# Designing a nanobody against penicillinase repressor

Target, penicillinase repressor: MKPNATELVILKILWRQAPRTGKEIHVEIESKLNWSYSSTRKTLERMCEKGYLAEQKQGNKKIYTATLAKVPTLALYAQEFAKQVMELDAPLPVAMFSDSNLIEADELDELEAMLNSLANNDKRDPE

Starting nanobody, numbered sequentially along the chain: EVQLVESGGGLVQAGGSLRLSCVASGITSRLGFVAWYRQPPGNERDWVATIAGSSAYYADSVKGRFTVSRDNAKNTLYLQMNSLEPEDTATYYCWDFFQMIWGQGTLVTVSS

Modelled complex:
Amino acid sequence: MKPNATELVILKILWRQAPRTGKEIHVEIESKLNWSYSSTRKTLERMCEKGYLAEQKQGNKKIYTATLAKVPTLALYAQEFAKQVMELDAPLPVAMFSDSNLIEADELDELEAMLNSLANNDKRDPE
Amino acid sequence: EVQLVESGGGLVQAGGSLRLSCVASGITSRLGFVAWYRQPPGNERDWVATIAGSSAYYADSVKGRFTVSRDNAKNTLYLQMNSLEPEDTATYYCWDFFQMIWGQGTLVTVSS
């Protein structure tokens, strides 16, 4: 299960700070995606249906959190690129995430383990 | 606003060399996972080379002829292309994995 580029923008916002209302999310993305609040709301609804976000009520407003965890999601994206585009069986180096502002130093060990596991799992599955 | 801008394309005779540049602008992270693609006339974009961390990866068709490198101080990705062949004729694009964005492309034409 893999979010598209638009959905990843929204996930990055929520991974940095959550929960957020739909309006708060829209304010952050409108300059990046140049789209209406209606488009943001529809996208949030679809992401909830896909299981990428969870919504809750806070008073009269809906608030959102990401249910896709940052490190596993980014590891999956990177391994799919390595496998399908570069046809590489080995795990990608964790250093590619350094200085990305997406991954904290204490998350690097978890990410490396996931990249290694995804590469090994792919070798088993194709057989 | 984050943008990638390619440059350095042009017309070159077979056997020649070119160096392409891709400059990242805007408030962006360093170029930790970036790639070059190319789109030959009338065809789909094909992967050419990737830098991931300090490692470089190449498509079989360009191994030994092309070298990808990066200057993080300048936020610039380079593609050194040697021993160019007419089949290398294409528009070359850079791509940033984390930003999920493409550059506008630079045309390379290799004449026989």
């Amino acid at each position: 299960m893999k979010p598209n580029a638009t959905e990843l923008v929204i996930l990055k916002i929520l991974w940095r700070q959550a929960p957020r209302t739909g309006k708060e999310i829209h304010v952050e993305i409108e300059s990046k995606l140049n789209w209406s609040y209606s488009s943001t709301r529809k996208t949030l609804e679809r992401m909830c249906e896909k299981g990428y976000l969870a919504e809750q009520k806070q008073g009269n407003k809906k608030i959102y959190t990401a249910t896709l965890a940052k490190v596993p999601t980014l590891a999956l994206y990177a391994q799919e690129f390595a496998k399908q585009v570069m046809e590489l069986d080995a795990p990608l180096p964790v250093a590619m995430f350094s200085d990305s502002n997406l991954i904290e130093a204490d998350e690097l060990d978890e990410l490396e383990a996931m990249l290694n596991s995804l590469a090994n799992n792919d070798k088993r599955d194709p057989e | 606003e984050v943008q990638l801008v390619e440059s350095g394309g042009g017309l070159v005779q077979a056997g020649g060399s070119l160096r392409l540049s891709c400059v990242a602008s805007g408030i962006t992270s360093r170029l930790g996972f970036v790639a070059w693609y190319r789109q030959p006339p009338g065809n789909e974009r094909d992967w050419v080379a990737t830098i991931a961390g300090s490692s470089a990866y190449y498509a079989d068709s360009v191994k030994g002829r092309f070298t990808v490198s990066r200057d993080n101080a300048k936020n610039t990705l380079y593609l050194q292309m040697n021993s160019l062949e007419p089949e290398d004729t294409a528009t070359y694009y850079c791509w940033d994995f984390f930003q999920m964005i493409w550059g506008q492309g630079t045309l390379v034409t290799v004449s026989s």

Binding was never measured; all structures and outcomes here are computed predictions.

## Design 1: T50→N

The T50→N variant shows greatly reduced predicted binding. Binder T50, in CDR2, rests against target M86, and with asparagine no reliable complex emerges. A polar amide probably suits this greasy neighbor less than threonine, which offers a methyl group. The starting nanobody remains the working design.

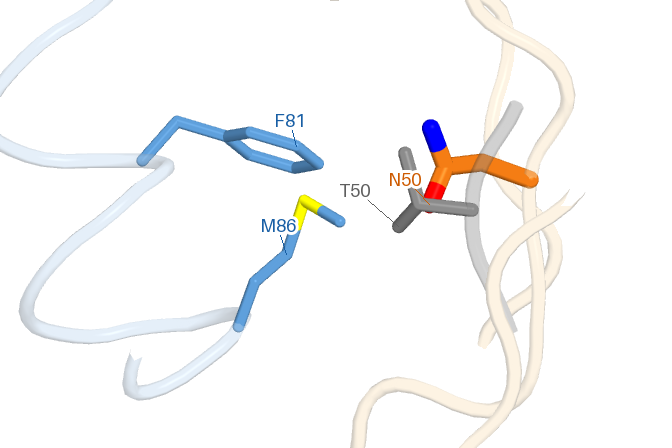
T50→N near target F81 and M86, with the old side chain gray, the new one orange and target residues blue. The close-ups each come from a single predicted structure, whose polar contacts are dashed; some don't hold up in repeat predictions, and the text doesn't count them.

## Design 2: A52→G

A52→G strengthens predicted binding. Binder A52 lies against target P93 and M96, whereas glycine only grazes M96. Removing the methyl may let the surrounding residues settle closer: binder F33 gains target F97, binder Y57 reaches target M96, and framework R70 forms a salt bridge with target D99. Binder F98 loses target M96. G52 enters the working design.

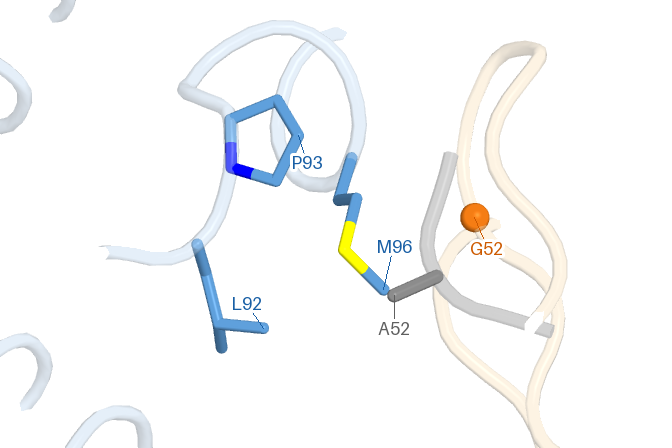
A52→G beside target L92, P93 and M96.

## Design 3: F33→L/A35→V/I51→V

Given F33→L/A35→V/I51→V, the model expects essentially unaltered binding. In CDR1, binder F33 contacts the hydrophobic target cluster of F81, L92, M96 and F97. Leucine keeps M96 and F97, while binder V35 and F97 take up target F81 as binder W95 leaves it. Binder position 51 stays peripheral. Gains and losses may cancel, and the changes are not kept.

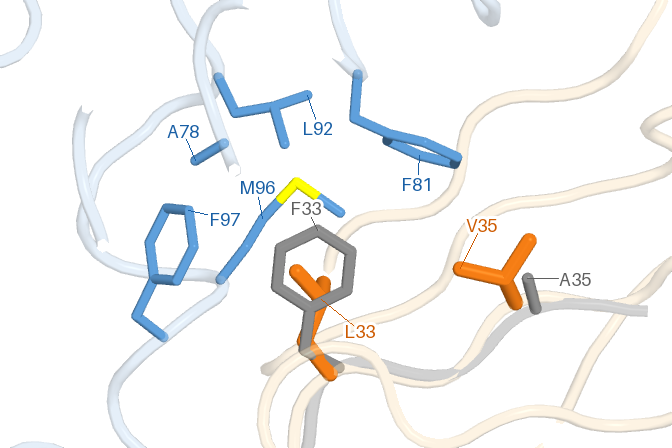
F33→L/A35→V among target F81, L92, M96 and F97.

## Design 4: F33→Y

Under F33→Y, predicted affinity drops sharply, and the binder has no dependable placement. Tyrosine adds only a hydroxyl to the ring, so the likely cost is burying a polar group, with a little extra length, in the target's hydrophobic cluster. F33 stays.

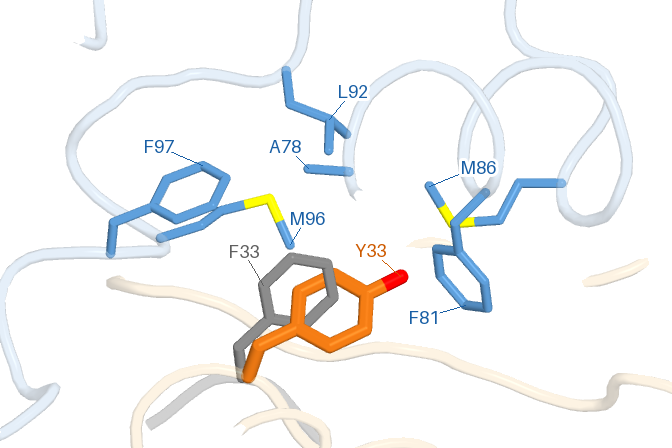
F33→Y overlaid on the earlier pose, with target F81, L92, M96 and F97.

## Design 5: S29→L/G32→T/F98→Y

In this variant, the binder's modelled hold on the target is much weaker. Binder S29 and G32 only skim the target, but F98, in CDR3, contacts target F97 and S100 and hydrogen-bonds through its backbone to target K12. The new arrangement is uncertain, so no single change can be blamed. None is kept.

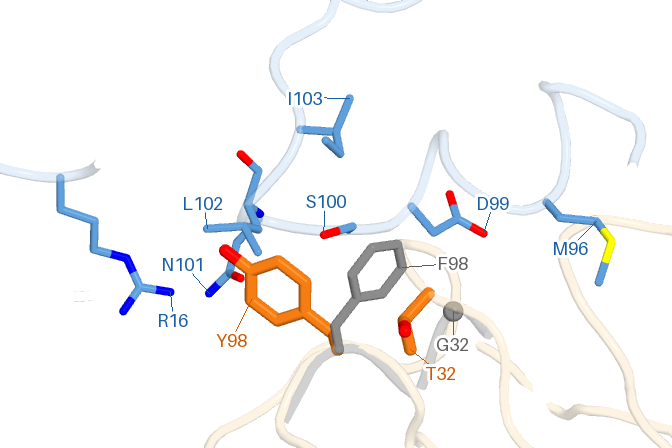
F98→Y/G32→T overlaid on the earlier pose, near target D99, S100 and I103.

## Design 6: F33→W/F98→T/Q99→Y

Should F33→W/F98→T/Q99→Y be adopted, the target is expected to be held far more weakly. Tryptophan may crowd the target's hydrophobic cluster, while threonine removes the ring that meets target F97 and S100. Binder Q99 has only light contacts to lose. Without a trustworthy complex these remain guesses, and the working design stands.

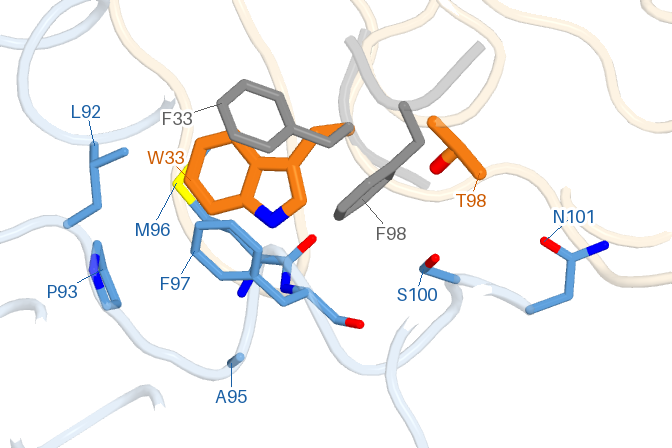
F33→W/F98→T overlaid on the earlier pose, near target M96, F97 and S100.

## Design 7: R30→Y/F97→I/F98→S

This variant shows much poorer predicted binding and is set aside. Binder R30 loses its positive charge beside target D99, and CDR3 loses both the ring on target Y77 and A78 and the ring on target F97 and S100. The lost aromatic surface could matter, but no clear binding geometry emerges to confirm it.

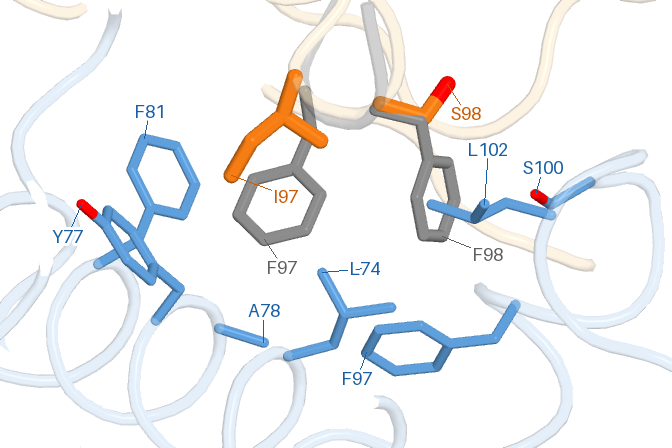
Binder F97→I/F98→S overlaid on the earlier pose, near target Y77, A78, F97 and S100.

## Design 8: F33→G/I51→M/F98→G

F33→G/I51→M/F98→G severely weakens predicted binding, leaving no convincing complex. Both binder rings that meet target F97 disappear, whereas binder I51 hardly engages the target to begin with. The glycines plausibly leave cavities and loosen the loops. Nothing carries forward.

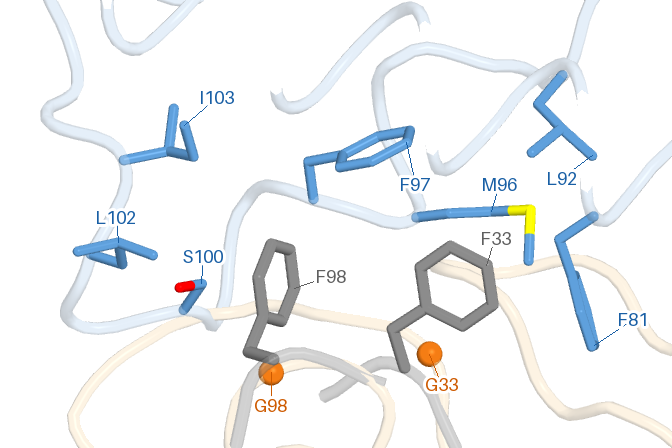
F98→G/F33→G overlaid on the earlier pose, near target F81, M96, F97 and S100.

## Design 9: F33→P

Given F33→P, the model expects diminished binding. Proline retains target F97 but gives up F81, L92 and M96. Binder Y37 gains target V85, and binder T50 and F97 gain target F81, apparently without making up the loss. Proline may be too short or constrain the backbone too much, and it is not kept.

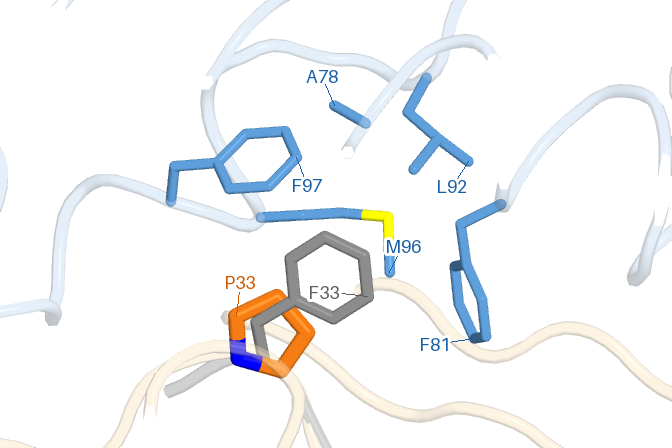
F33→P facing target F81, L92, M96 and F97.

## Design 10: F33→R/I51→V/S55→R

Under these changes, computed affinity falls steeply and the binder's placement becomes unreliable. One arginine replaces the ring in the target's hydrophobic cluster, and the other replaces a serine that brushes target P93 and M96. Charge probably suits neither nonpolar site, though the effects are not separated. The working design stands.

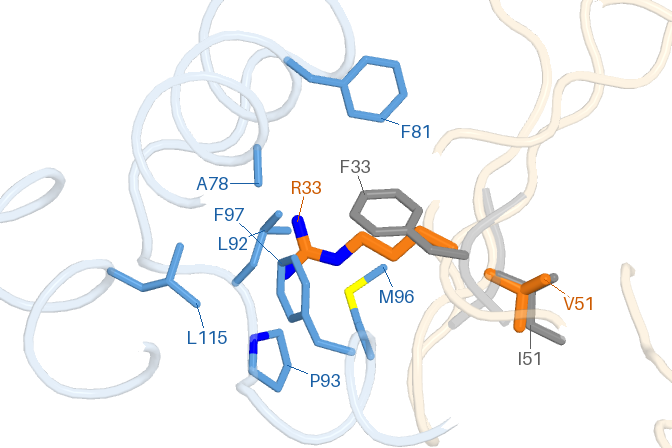
F33→R/I51→V overlaid on the earlier pose, near target F81, L92, M96 and F97.

## Design 11: G53→S/F97→L/M100→Y

Here the binder's predicted hold is far weaker. Binder G53 lies close to target A95 and M96, binder F97 covers target Y77 and A78, and binder M100 meets target A5 and L8. Added bulk at 53 or 100 might obstruct the fit, but the complex is too uncertain to tell. The changes are dropped.

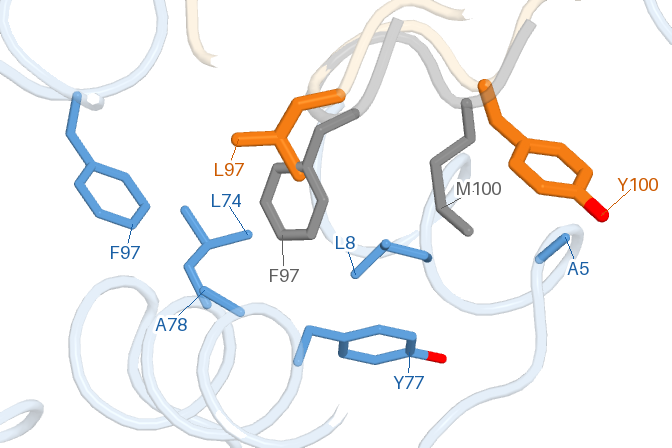
Binder M100→Y/F97→L overlaid on the earlier pose, near target A5, L8, Y77 and A78.

## Design 12: G52→A/S55→L/A56→T

Should these changes be adopted, the model has the target held more weakly. Binder A52 regains target M96 and binder L55 meets target P93, while position 56 makes no lasting contact. Binder T28 gains a backbone hydrogen bond to target N101, but binder F33 loses target L92. The restored methyl is a likely contributor, since design 2 favors glycine in isolation. None of this is kept.

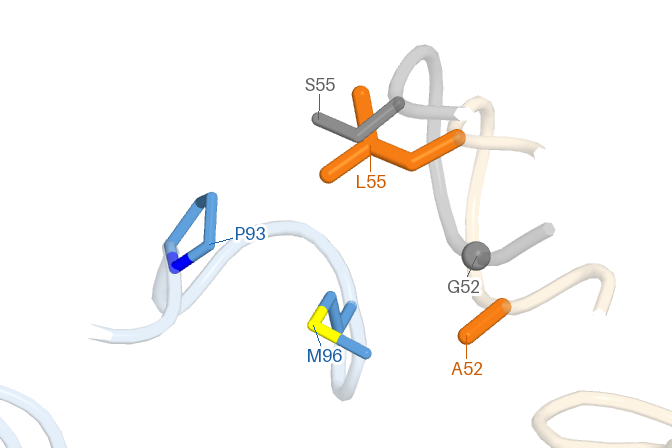
S55→L/G52→A beside target P93 and M96.

## Design 13: A35→V/I51→Y/S55→L

The A35→V/I51→Y/S55→L variant shows about the same predicted binding. Binder V35 reaches target F81, and binder L55 covers target P93 and M96, while even tyrosine at 51 scarcely meets the target. However, binder F33 and W95 both lose target F81, and F33 also loses target L92. Packing seems merely redistributed, and the working design stays as it is.

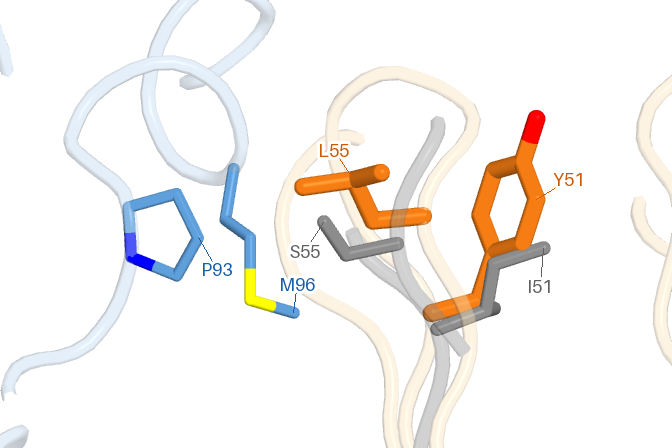
S55→L/I51→Y beside target P93 and M96.

## Design 14: I51→L/G52→K/Q99→N

I51→L/G52→K/Q99→N greatly weakens modelled binding and is discarded. The original residues touch the target only lightly, and the variant has no well-defined pose. Since even alanine is less favored than glycine at binder position 52, a long, charged lysine is the leading suspect.

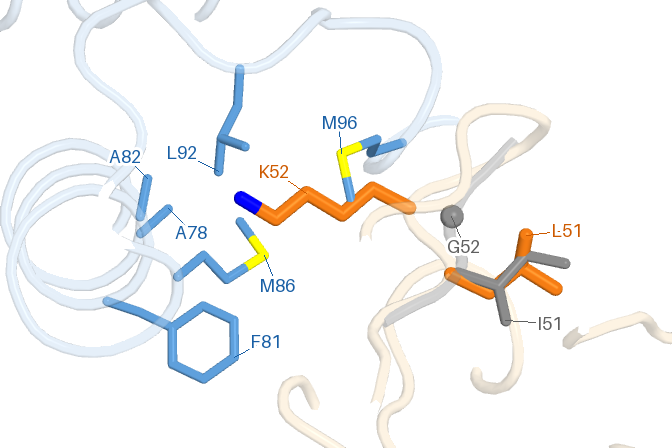
G52→K/I51→L overlaid on the earlier pose, near target F81, M86, L92 and M96.

## Design 15: F97→V

Given F97→V in the binder, the model expects roughly unaltered binding. Valine trades target Y77 and A78 for F81, and binder F33 and F98 take over contact with A78. Neighbors appear able to compensate for a smaller hydrophobic residue here. The working design keeps its phenylalanine.

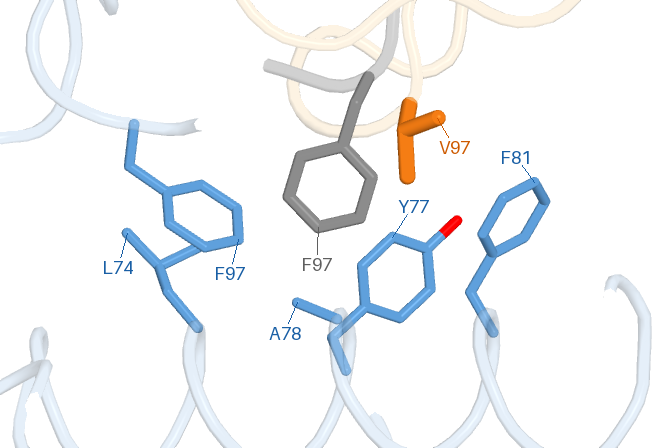
Binder F97→V near target Y77, A78 and F81.

## Design 16: F33→L/Q99→E/M100→Q

Under F33→L/Q99→E/M100→Q, predicted affinity rises. Where binder Q99 only brushes target K12, glutamate forms a salt bridge with it. Binder Q100 keeps target L8 and exchanges A5 for Y77. Binder L33 holds target M96 and F97 but releases F81 and L92, while binder T50 gains target F81 and binder Y37 gains target V85. The charge pair is an attractive explanation, although no variant isolates it. All three changes join the working design.

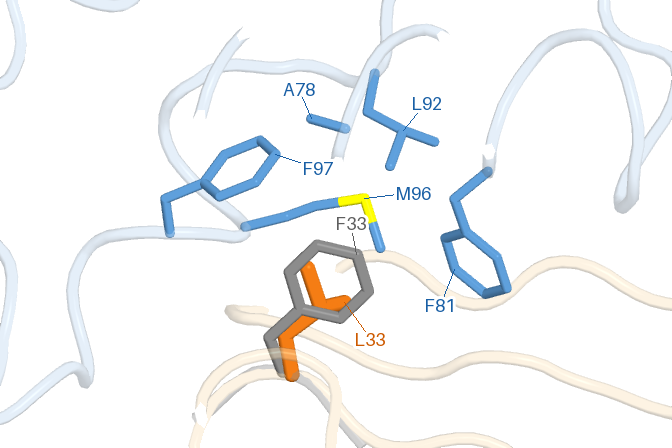
F33→L among target F81, L92, M96 and F97.

## Design 17: T28→Q/G32→A/S55→G

In this variant, the binder's predicted hold is stronger. Binder A32 sits against target D99 and S100, where glycine made little contact, and binder Q28 just reaches target K32 and N101. Binder G55 eases away from target M96, but binder G53 now forms a backbone-to-backbone hydrogen bond with that residue, and binder S54 meets target A95 and M96. Glycine's flexibility may let CDR2 fit this target loop, though the credit cannot be divided. All three changes are kept.

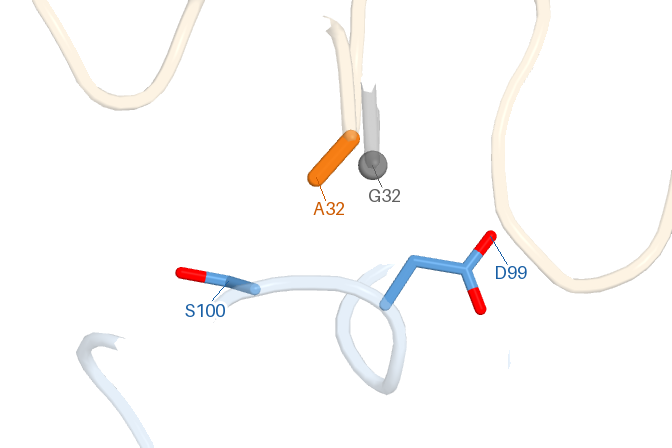
G32→A beside target D99 and S100.

## The resulting nanobody

The best design combines T28→Q/G32→A/F33→L/A52→G/S55→G/Q99→E/M100→Q. It is predicted to bind far better than the start, with a confidently modelled interface.

Its sequence: EVQLVESGGGLVQAGGSLRLSCVASGIQSRLALVAWYRQPPGNERDWVATIGGSGAYYADSVKGRFTVSRDNAKNTLYLQMNSLEPEDTATYYCWDFFEQIWGQGTLVTVSS

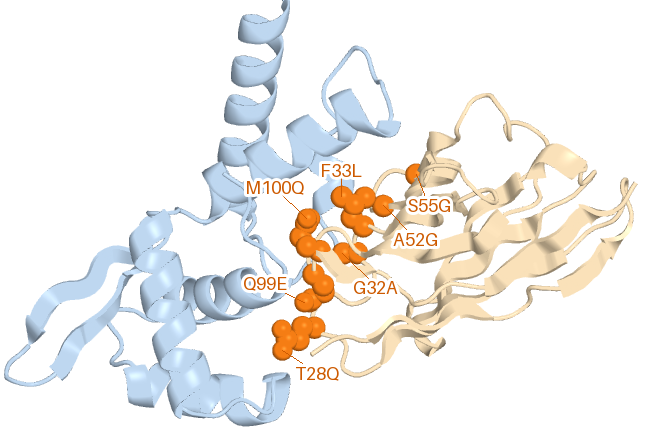
The final complex, with the target pale blue, the binder pale orange and side chains that differ from the start as orange spheres.

## What this target wants from a binder

The predictions favor a largely hydrophobic core. Binder L33, F97 and F98 gather around target F97, while binder Y37, W47, T50, Y57 and W95 cover the target patch of F81, V85, M86 and L88. Binder position 33 accommodates phenylalanine or leucine, and 97 phenylalanine or valine. F98 seems worth retaining, although its replacements all come with other changes.

In CDR2, the predictions favor small residues beside target M96, most clearly glycine at 52. At the rim they favor complementary charges, with binder E99 facing target K12 and binder R70 facing target D99. Support for binder E99, A32 and G55 comes only from combined changes, and R70 is never varied.

The predictions argue against asparagine at binder position 50, tyrosine or proline at 33, and a side chain at 52. Less directly, they also disfavor charge, extra bulk or an empty space where position 33 meets the target's hydrophobic cluster.